Reshaping a minibinder against a bis(5'-nucleosyl)-tetraphosphatase

Our target is the asymmetrical bis(5'-nucleosyl)-tetraphosphatase from Candidatus Verstraetearchaeota: MYLKKEKSAGFLIFKKDNNTIKYLFLKSKGRYDVPKGVQETGESEFEAALRELREETGINEVKVIPLFKKKIEYFYRLGKDNIKKEVTYFLGETNVDDIKVSKEHDGYEWLTKEEVFSKIKYENIRRLVEDAEKFIKNLNKEDV

We start from this 92-residue minibinder: MVIFILAAIGKAISSAAARDEVSPEMKVLFSYLRDLMRMLEREPDPEQRKRIMKEIKEALDLLMELAPGADSDLKRLIRRLIRALEEAEEEQ

Folding the sequences together gives this model.
Amino acid sequence: MYLKKEKSAGFLIFKKDNNTIKYLFLKSKGRYDVPKGVQETGESEFEAALRELREETGINEVKVIPLFKKKIEYFYRLGKDNIKKEVTYFLGETNVDDIKVSKEHDGYEWLTKEEVFSKIKYENIRRLVEDAEKFIKNLNKEDV
Amino acid sequence: MVIFILAAIGKAISSAAARDEVSPEMKVLFSYLRDLMRMLEREPDPEQRKRIMKEIKEALDLLMELAPGADSDLKRLIRRLIRALEEAEEEQ
Repeated sequence: MYLKKEKSAGFLIFKKDNNTIKYLFLKSKGRYDVPKGVQETGESEFEAALRELREETGINEVKVIPLFKKKIEYFYRLGKDNIKKEVTYFLGETNVDDIKVSKEHDGYEWLTKEEVFSKIKYENIRRLVEDAEKFIKNLNKEDV
Repeated sequence: MVIFILAAIGKAISSAAARDEVSPEMKVLFSYLRDLMRMLEREPDPEQRKRIMKEIKEALDLLMELAPGADSDLKRLIRRLIRALEEAEEEQ
């Protein structure tokens, strides 16, 4: 039985650069993170994801991609506690050029799916990006 | 019917934004709602229409929570849209 649970929400943000889709990752001490944060009391997942996106990246304008919502669960140890963490990810497109990274991170990078698989070892994040890219490409097939 | 109510909500949000009374989240949420409505209009598959309608209802509930507490006109318009969507479902 786990002693504590933690709910977070975030946005996988992408942009289209010619024929390439790139995803926004924040950087901290050589690690890559998707913008996300802990859901506050009384806050919906959607509110939390948007608030964290604004706070961590300065992005206030995002086109939310309908019907994409992925939950990732994992477990970790913090001191004596076992934590079950659940992160809900929405998918959003931006054309914002100026990313304002919060002081909790030391940079950002736009990564292709292939670069995500090369640089990020977490299977759940690789799968998130793979699912997102399939979803985005299916949207393009329905245009025109 | 639904199009007129949605337009009225958009105008109410724009007016509140001119008075600096809406959050960035509310603007994003309304844009998302409009995208969902457009998506519903073009979706022929009944199962996908149910999924889109569920997202629309969730977005409307959240929009109601984010609406300024003193702006009863905006909340009234949101309630009208919710009712209109429920009536459209019952007529199928």

The site has two neighbouring parts. A target helix presents hydrophobic F46 and L50 beside charged E47 and R54, and a target loop runs from N60 through V62, K63 and V64 to P66 and L67. The binder meets them with its second and third helices.

Every structure and outcome here is a computed prediction, and none comes from an experiment. Each mutant is built on the best design so far, which I call the parent, and is compared with it.

1. We begin on the binder's second helix with E25→I and L29→F. E25 lies against target L50 and forms a salt bridge with target R54, while L29 rests on target F46. Adding these mutations should make binding weaker, so we keep the parent. I25 still touches L50 but cannot pair with R54. F29 reaches target F46 and E47, and binder L62 loses touch with E47. The missing salt bridge is a plausible cause, though we cannot separate the two mutations.

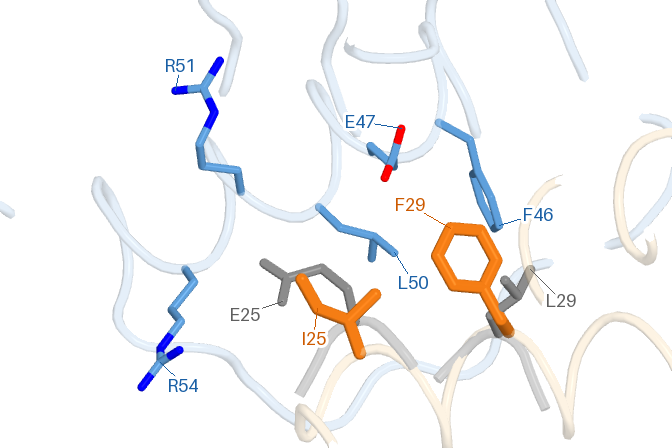
E25→I and L29→F are shown with old side chains in gray, new ones in orange, and target residues, including F46, L50 and R54, in blue. Each close-up shows one of several predicted models, with close polar atoms joined by dashes; some don't hold up in repeat predictions, and the text doesn't count them.

2. Now take L29→M alone, replacing the binder leucine that sits on target F46. No real effect on affinity is expected, and the parent stays. Methionine keeps F46 and also reaches target L50, but binder L62 slips off F46. The gain and the loss may simply cancel.

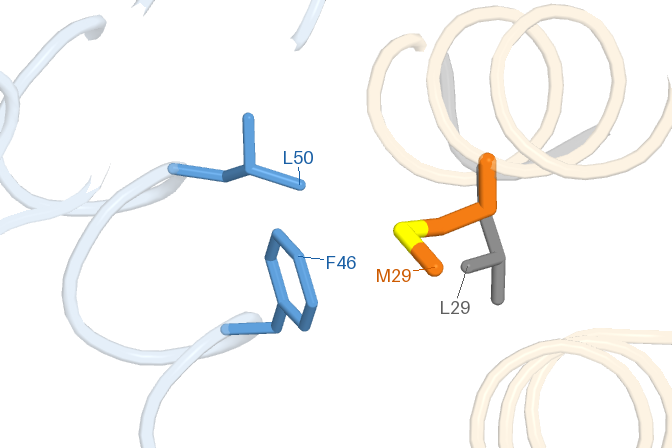
L29→M is shown beside target F46 and L50.

3. P24→Y changes a proline early in the binder's second helix, where it touches target N60. The prediction is that this is probably a neutral change, and we do not carry it forward. Tyrosine contacts target L50, R54 and N60 and forms a hydrogen bond to the L50 backbone. The contacts do not explain why these additions bring no benefit.

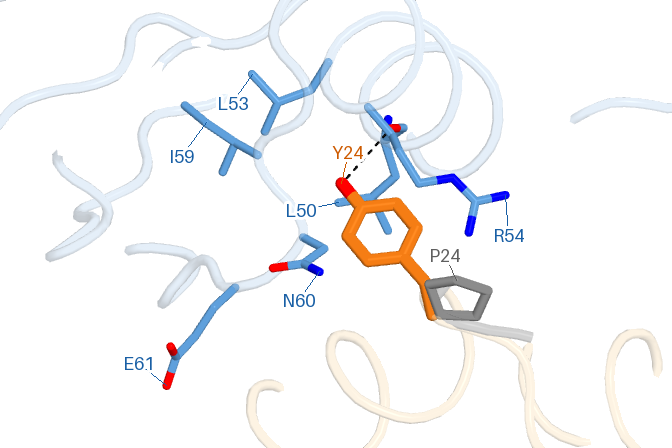
P24→Y is shown near target L50, R54 and N60.

4. Next we pair V28→L with L62→F. Binder V28 nestles against target L50 and V62, and binder L62, on the third helix, lies over target F46 and E47. Together these mutations should make binding far weaker, and the parent stands. The mutant cannot be placed reliably on the target, so we have no new contacts to read. Both side chains grow, which suggests crowding, but either could be responsible.

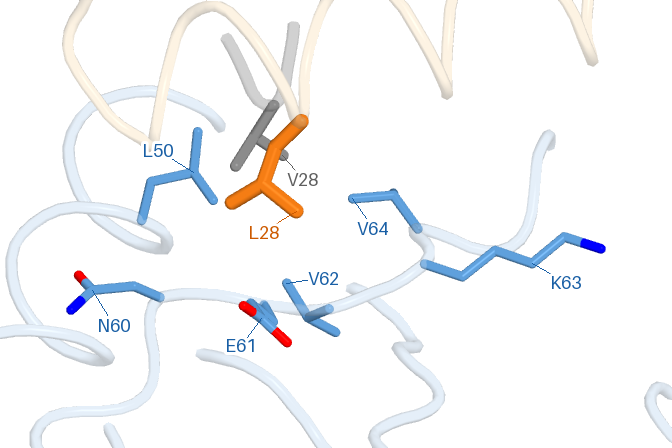
V28→L is shown among target L50, V62 and V64.

5. I52→V and L62→K both fall on the binder's third helix. I52 only grazes target L67, while L62 covers target F46 and E47. The predicted effect on affinity is strongly detrimental, so we keep neither. Again there is no trustworthy bound structure. Lysine might seem a good partner for E47, but its charge may sit badly next to the F46 ring, and the shorter side chain at binder position 52 may also contribute.

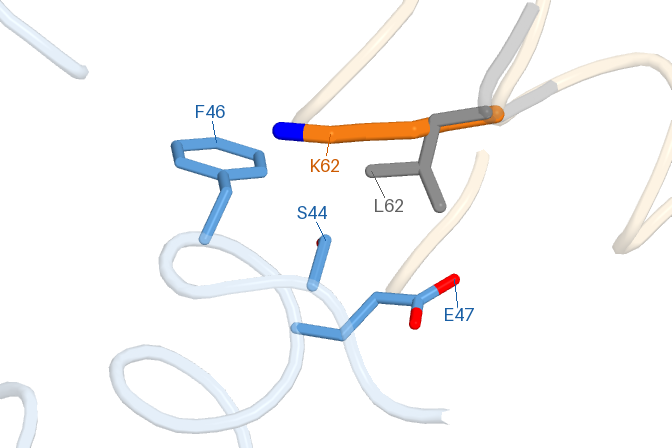
L62→K is shown with target S44, F46 and E47.

6. Consider E65→R, also on the third helix, where the binder's glutamate lies close to target E47. This is probably a better binder, according to the prediction, and it becomes the parent. R65 forms a salt bridge with E47. Because the mutation comes alone, we can credit it, and the likely reason is that an attraction replaces the repulsion between two negative charges.

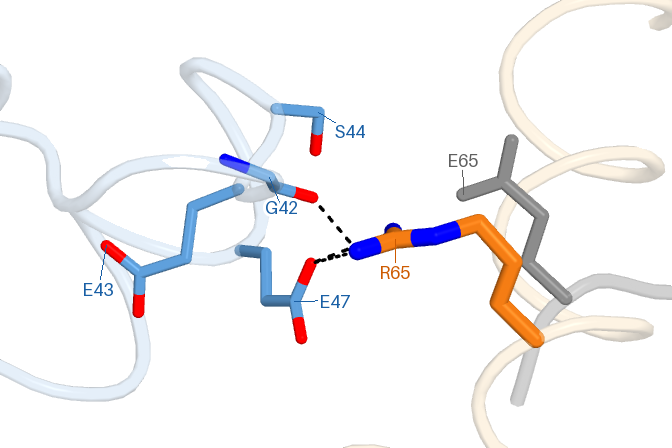
E65→R is shown near target G42, E43, S44 and E47.

7. With R65 in place, we try V28→S, at the binder valine that touches target L50 and V62. Adding this mutation should make binding much weaker, so valine stays. Serine makes a hydrogen bond to the backbone of target V62 but gives up both hydrophobic contacts. Elsewhere, binder K27 pairs with target E61, and binder K54 comes near the like charge of target K69. The new polar bonds seem a poor substitute for valine's close fit.

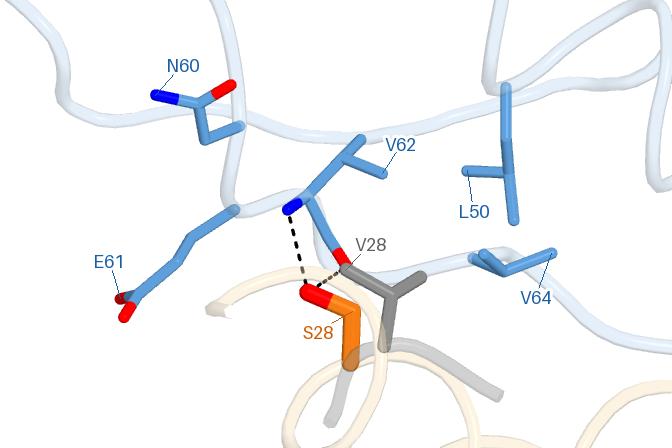
V28→S is shown with target L50, V62 and V64.

8. Here E25→D comes with L62→A. Binder E25 touches target L50 and pairs with target R54, and binder L62 lies on target F46 and E47. The expected effect on affinity is beneficial, and both mutations enter the parent. D25 preserves the L50 contact and the salt bridge with a shorter side chain. A62 touches only E47, and binder R65 now settles against E47 too. Alanine may make room for the arginine, or aspartate may lose less freedom on binding; this mutant cannot tell us which.

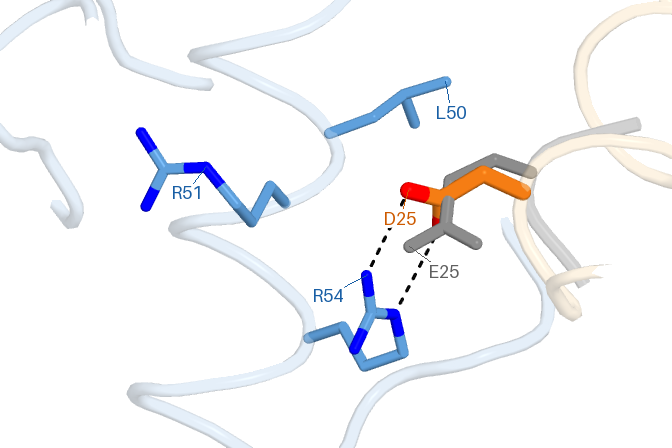
E25→D is shown beside target L50, R51 and R54.

9. Further along the binder's second helix, L36→Q replaces a leucine resting on target P66. The prediction marks this as probably a much worse binder, and we retain leucine. Glutamine still touches P66, and binder L29 even gains a contact with target L50. The likely trouble is chemical: a proline ring offers a nonpolar surface, and an amide placed against it sheds water without receiving hydrogen bonds in return.

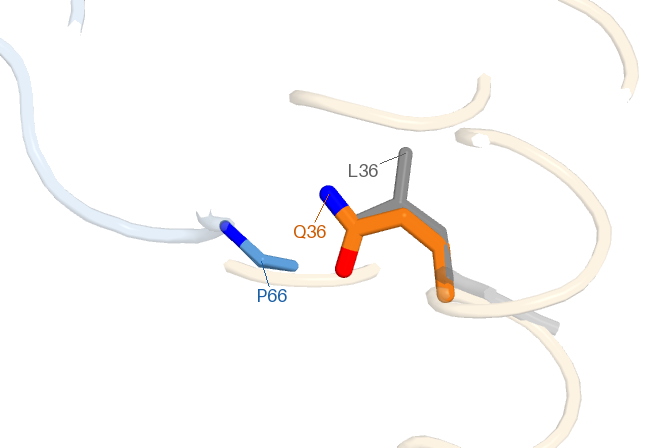
L36→Q is shown with target P66.

10. Now we combine D25→N and L29→F. Binder D25 contacts target L50 and pairs with target R54, while binder L29 touches target F46. These mutations should weaken binding greatly, leaving the parent unchanged. Asparagine keeps L50 but loses the salt bridge, and F29 spreads over target F46, E47 and L50. Binder E55 also loses a hydrogen bond to the backbone of target L67. As in the first mutant, I suspect the lost charge, but both mutants also carry F29.

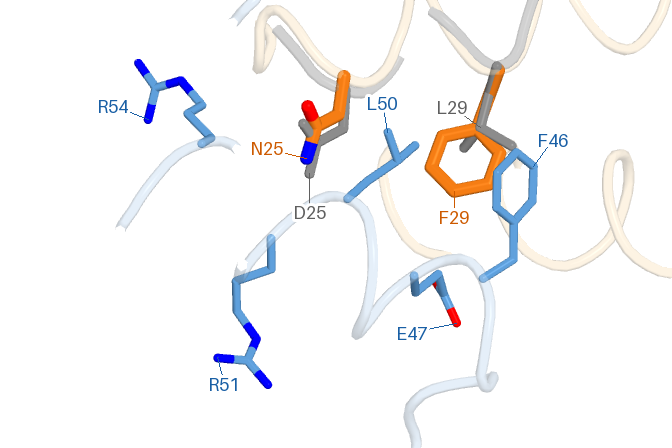
D25→N and L29→F are shown with target F46, E47, L50 and R54.

11. Back on the third helix, we make I52→Y and A62→R. In this parent, binder I52 rests on target L67 and binder A62 on target E47. The computed effect on affinity is severely detrimental, and neither is kept. Y52 still touches L67, while R62 contacts target F46 and E47 and forms a hydrogen bond with target S44. However, binder M39 and E55 both lose hold of L67, including the backbone hydrogen bond from E55. The larger side chains may be prying the binder away from the loop.

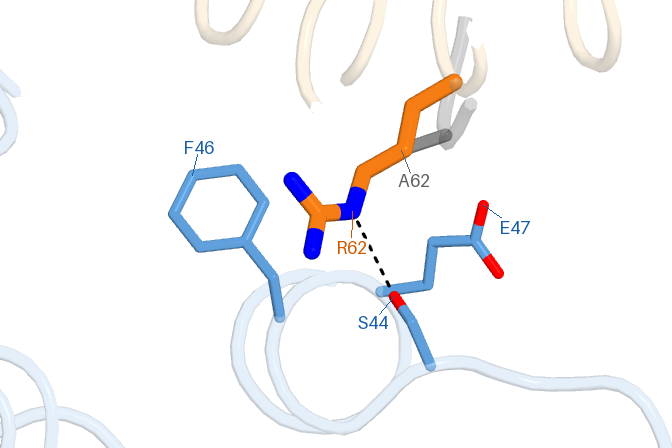
A62→R is shown near target S44, F46 and E47.

12. This mutant carries S23→D and A62→Y. S23, in a binder loop, just brushes target R54, and binder A62 touches target E47. It is predicted to be a worse binder, so the parent remains. D23 still hardly reaches R54. Y62 covers target F46, E47 and L50, but binder R65 no longer lies snugly against E47. The bulky ring may gain its contacts at the arginine's expense, although D23 could share the blame.

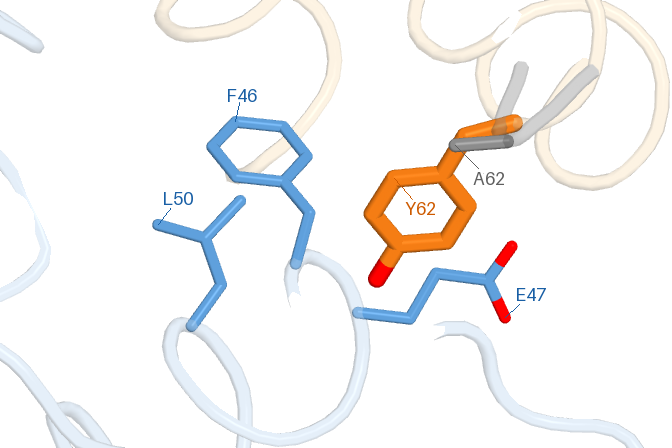
A62→Y is shown beside target F46, E47 and L50.

13. Next come P24→H and A62→R. Binder P24 now touches target R54 and N60, and binder A62 touches target E47. Adding this pair should make binding far weaker, and we set it aside. H24 keeps only N60, and R62 trades the E47 contact for a hydrogen bond to target S44. Binder Y32 leaves target F46, binder R65 loses its close fit against E47, and binder E55 loses its bond to the target L67 backbone. Such scattered losses suggest that the whole binder shifts.

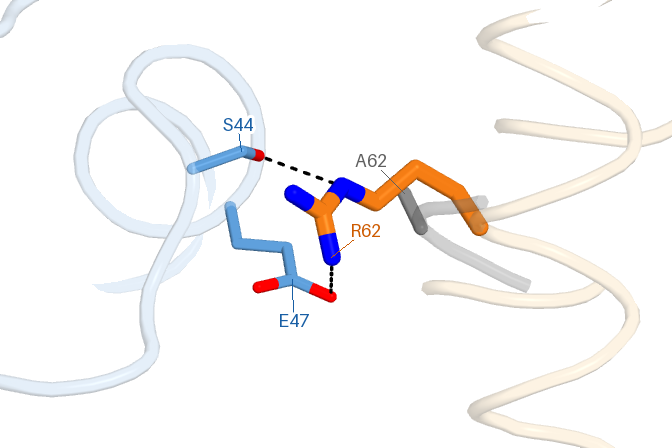
A62→R is shown with target S44 and E47.

14. D35→I and M39→W sit where the binder's second helix faces the target loop. D35 makes only glancing contact with target K63, and M39 lies on target P66 and L67. The predicted effect on affinity is beneficial, and this mutant becomes the parent. I35 fits against target K63 and P66, while W39 keeps P66 and L67 and extends to target L139. Burying more nonpolar surface probably explains the gain, though we cannot divide the credit.

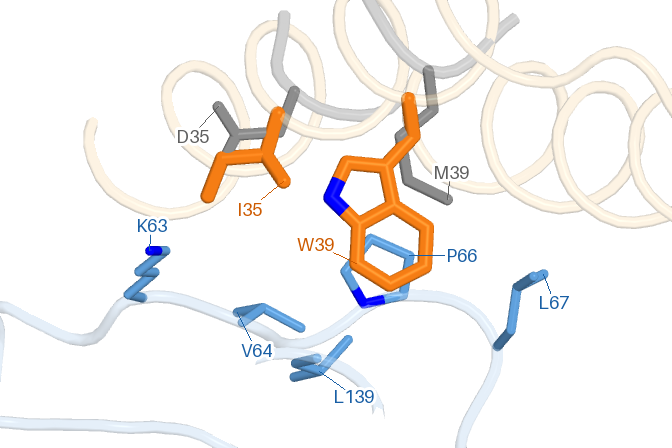
D35→I and M39→W are shown with target K63, P66, L67 and L139.

15. On that parent we try L36→Q with R51→Q. Binder L36 sits on target P66, and the binder's own R51, on the third helix, lies against target L67 and bonds to its backbone. The computed verdict is that this is probably a far worse binder, so both are dropped. No dependable bound arrangement emerges. L36→Q was already damaging alone and may be enough to explain this, leaving the cost of R51→Q unknown.

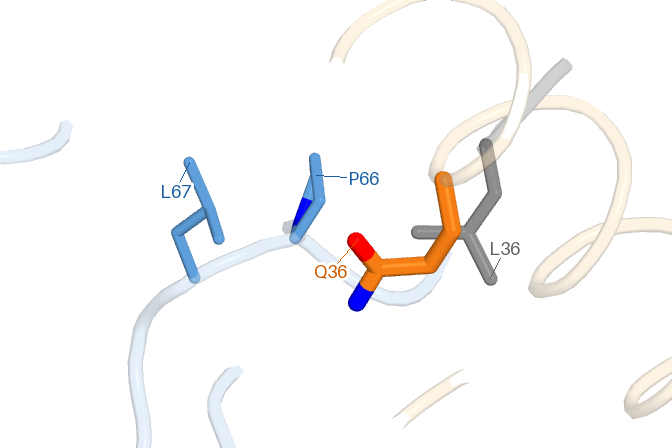
L36→Q is shown near target P66 and L67.

16. We turn to P24→R and D25→E. Binder P24 rests on target R54, while binder D25 pairs with R54 and touches target L50. Adding these mutations should make binding weaker, and we keep the parent. R24 touches target N60 instead of R54, and E25 retains both of aspartate's interactions. A positive charge near R54 may be unwelcome, or the longer acid may fit less well; the contacts do not settle it.

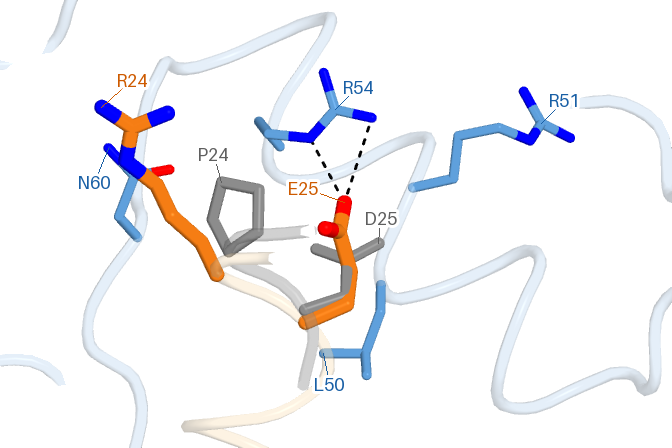
P24→R and D25→E are shown with target L50, R54 and N60.

The best design therefore carries E25→D, D35→I, M39→W, L62→A and E65→R. It is predicted to bind far better than the start, with a confidently modelled interface.

Here is its sequence: MVIFILAAIGKAISSAAARDEVSPDMKVLFSYLRILMRWLEREPDPEQRKRIMKEIKEALDALMRLAPGADSDLKRLIRRLIRALEEAEEEQ

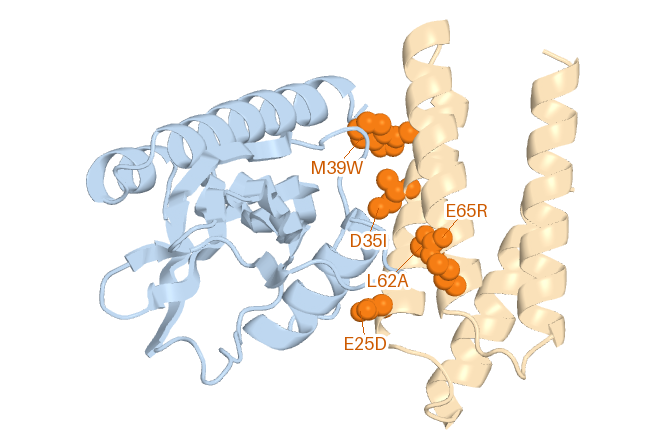
The whole final complex is shown with the target in pale blue, the binder in pale orange, and side chains that differ from the start as orange spheres.

So what does this target want? The predictions favor a hydrophobic stripe along the binder's second helix. Binder V28 fits against target L50 and V62, binder L29 and Y32 cover target F46, and binder Y32, I35, L36 and W39 gather around target P66. Methionine serves about as well at position 29, but polar replacements at 28 and 36 are very costly even alone. From the third helix, binder R51, I52 and E55 hold target L67 through side-chain contact and, for R51 and E55, hydrogen bonds to its backbone.

Around that stripe, the predictions favor complementary charges: arginine at binder position 65 for target E47 and, on less direct evidence, an acid at 25 for target R54. They also lean toward a small residue at binder position 62, although it was never changed alone. Avoid a like charge facing target E47, polar groups on the hydrophobic patches, and bulky side chains that win contacts by dislodging their neighbours.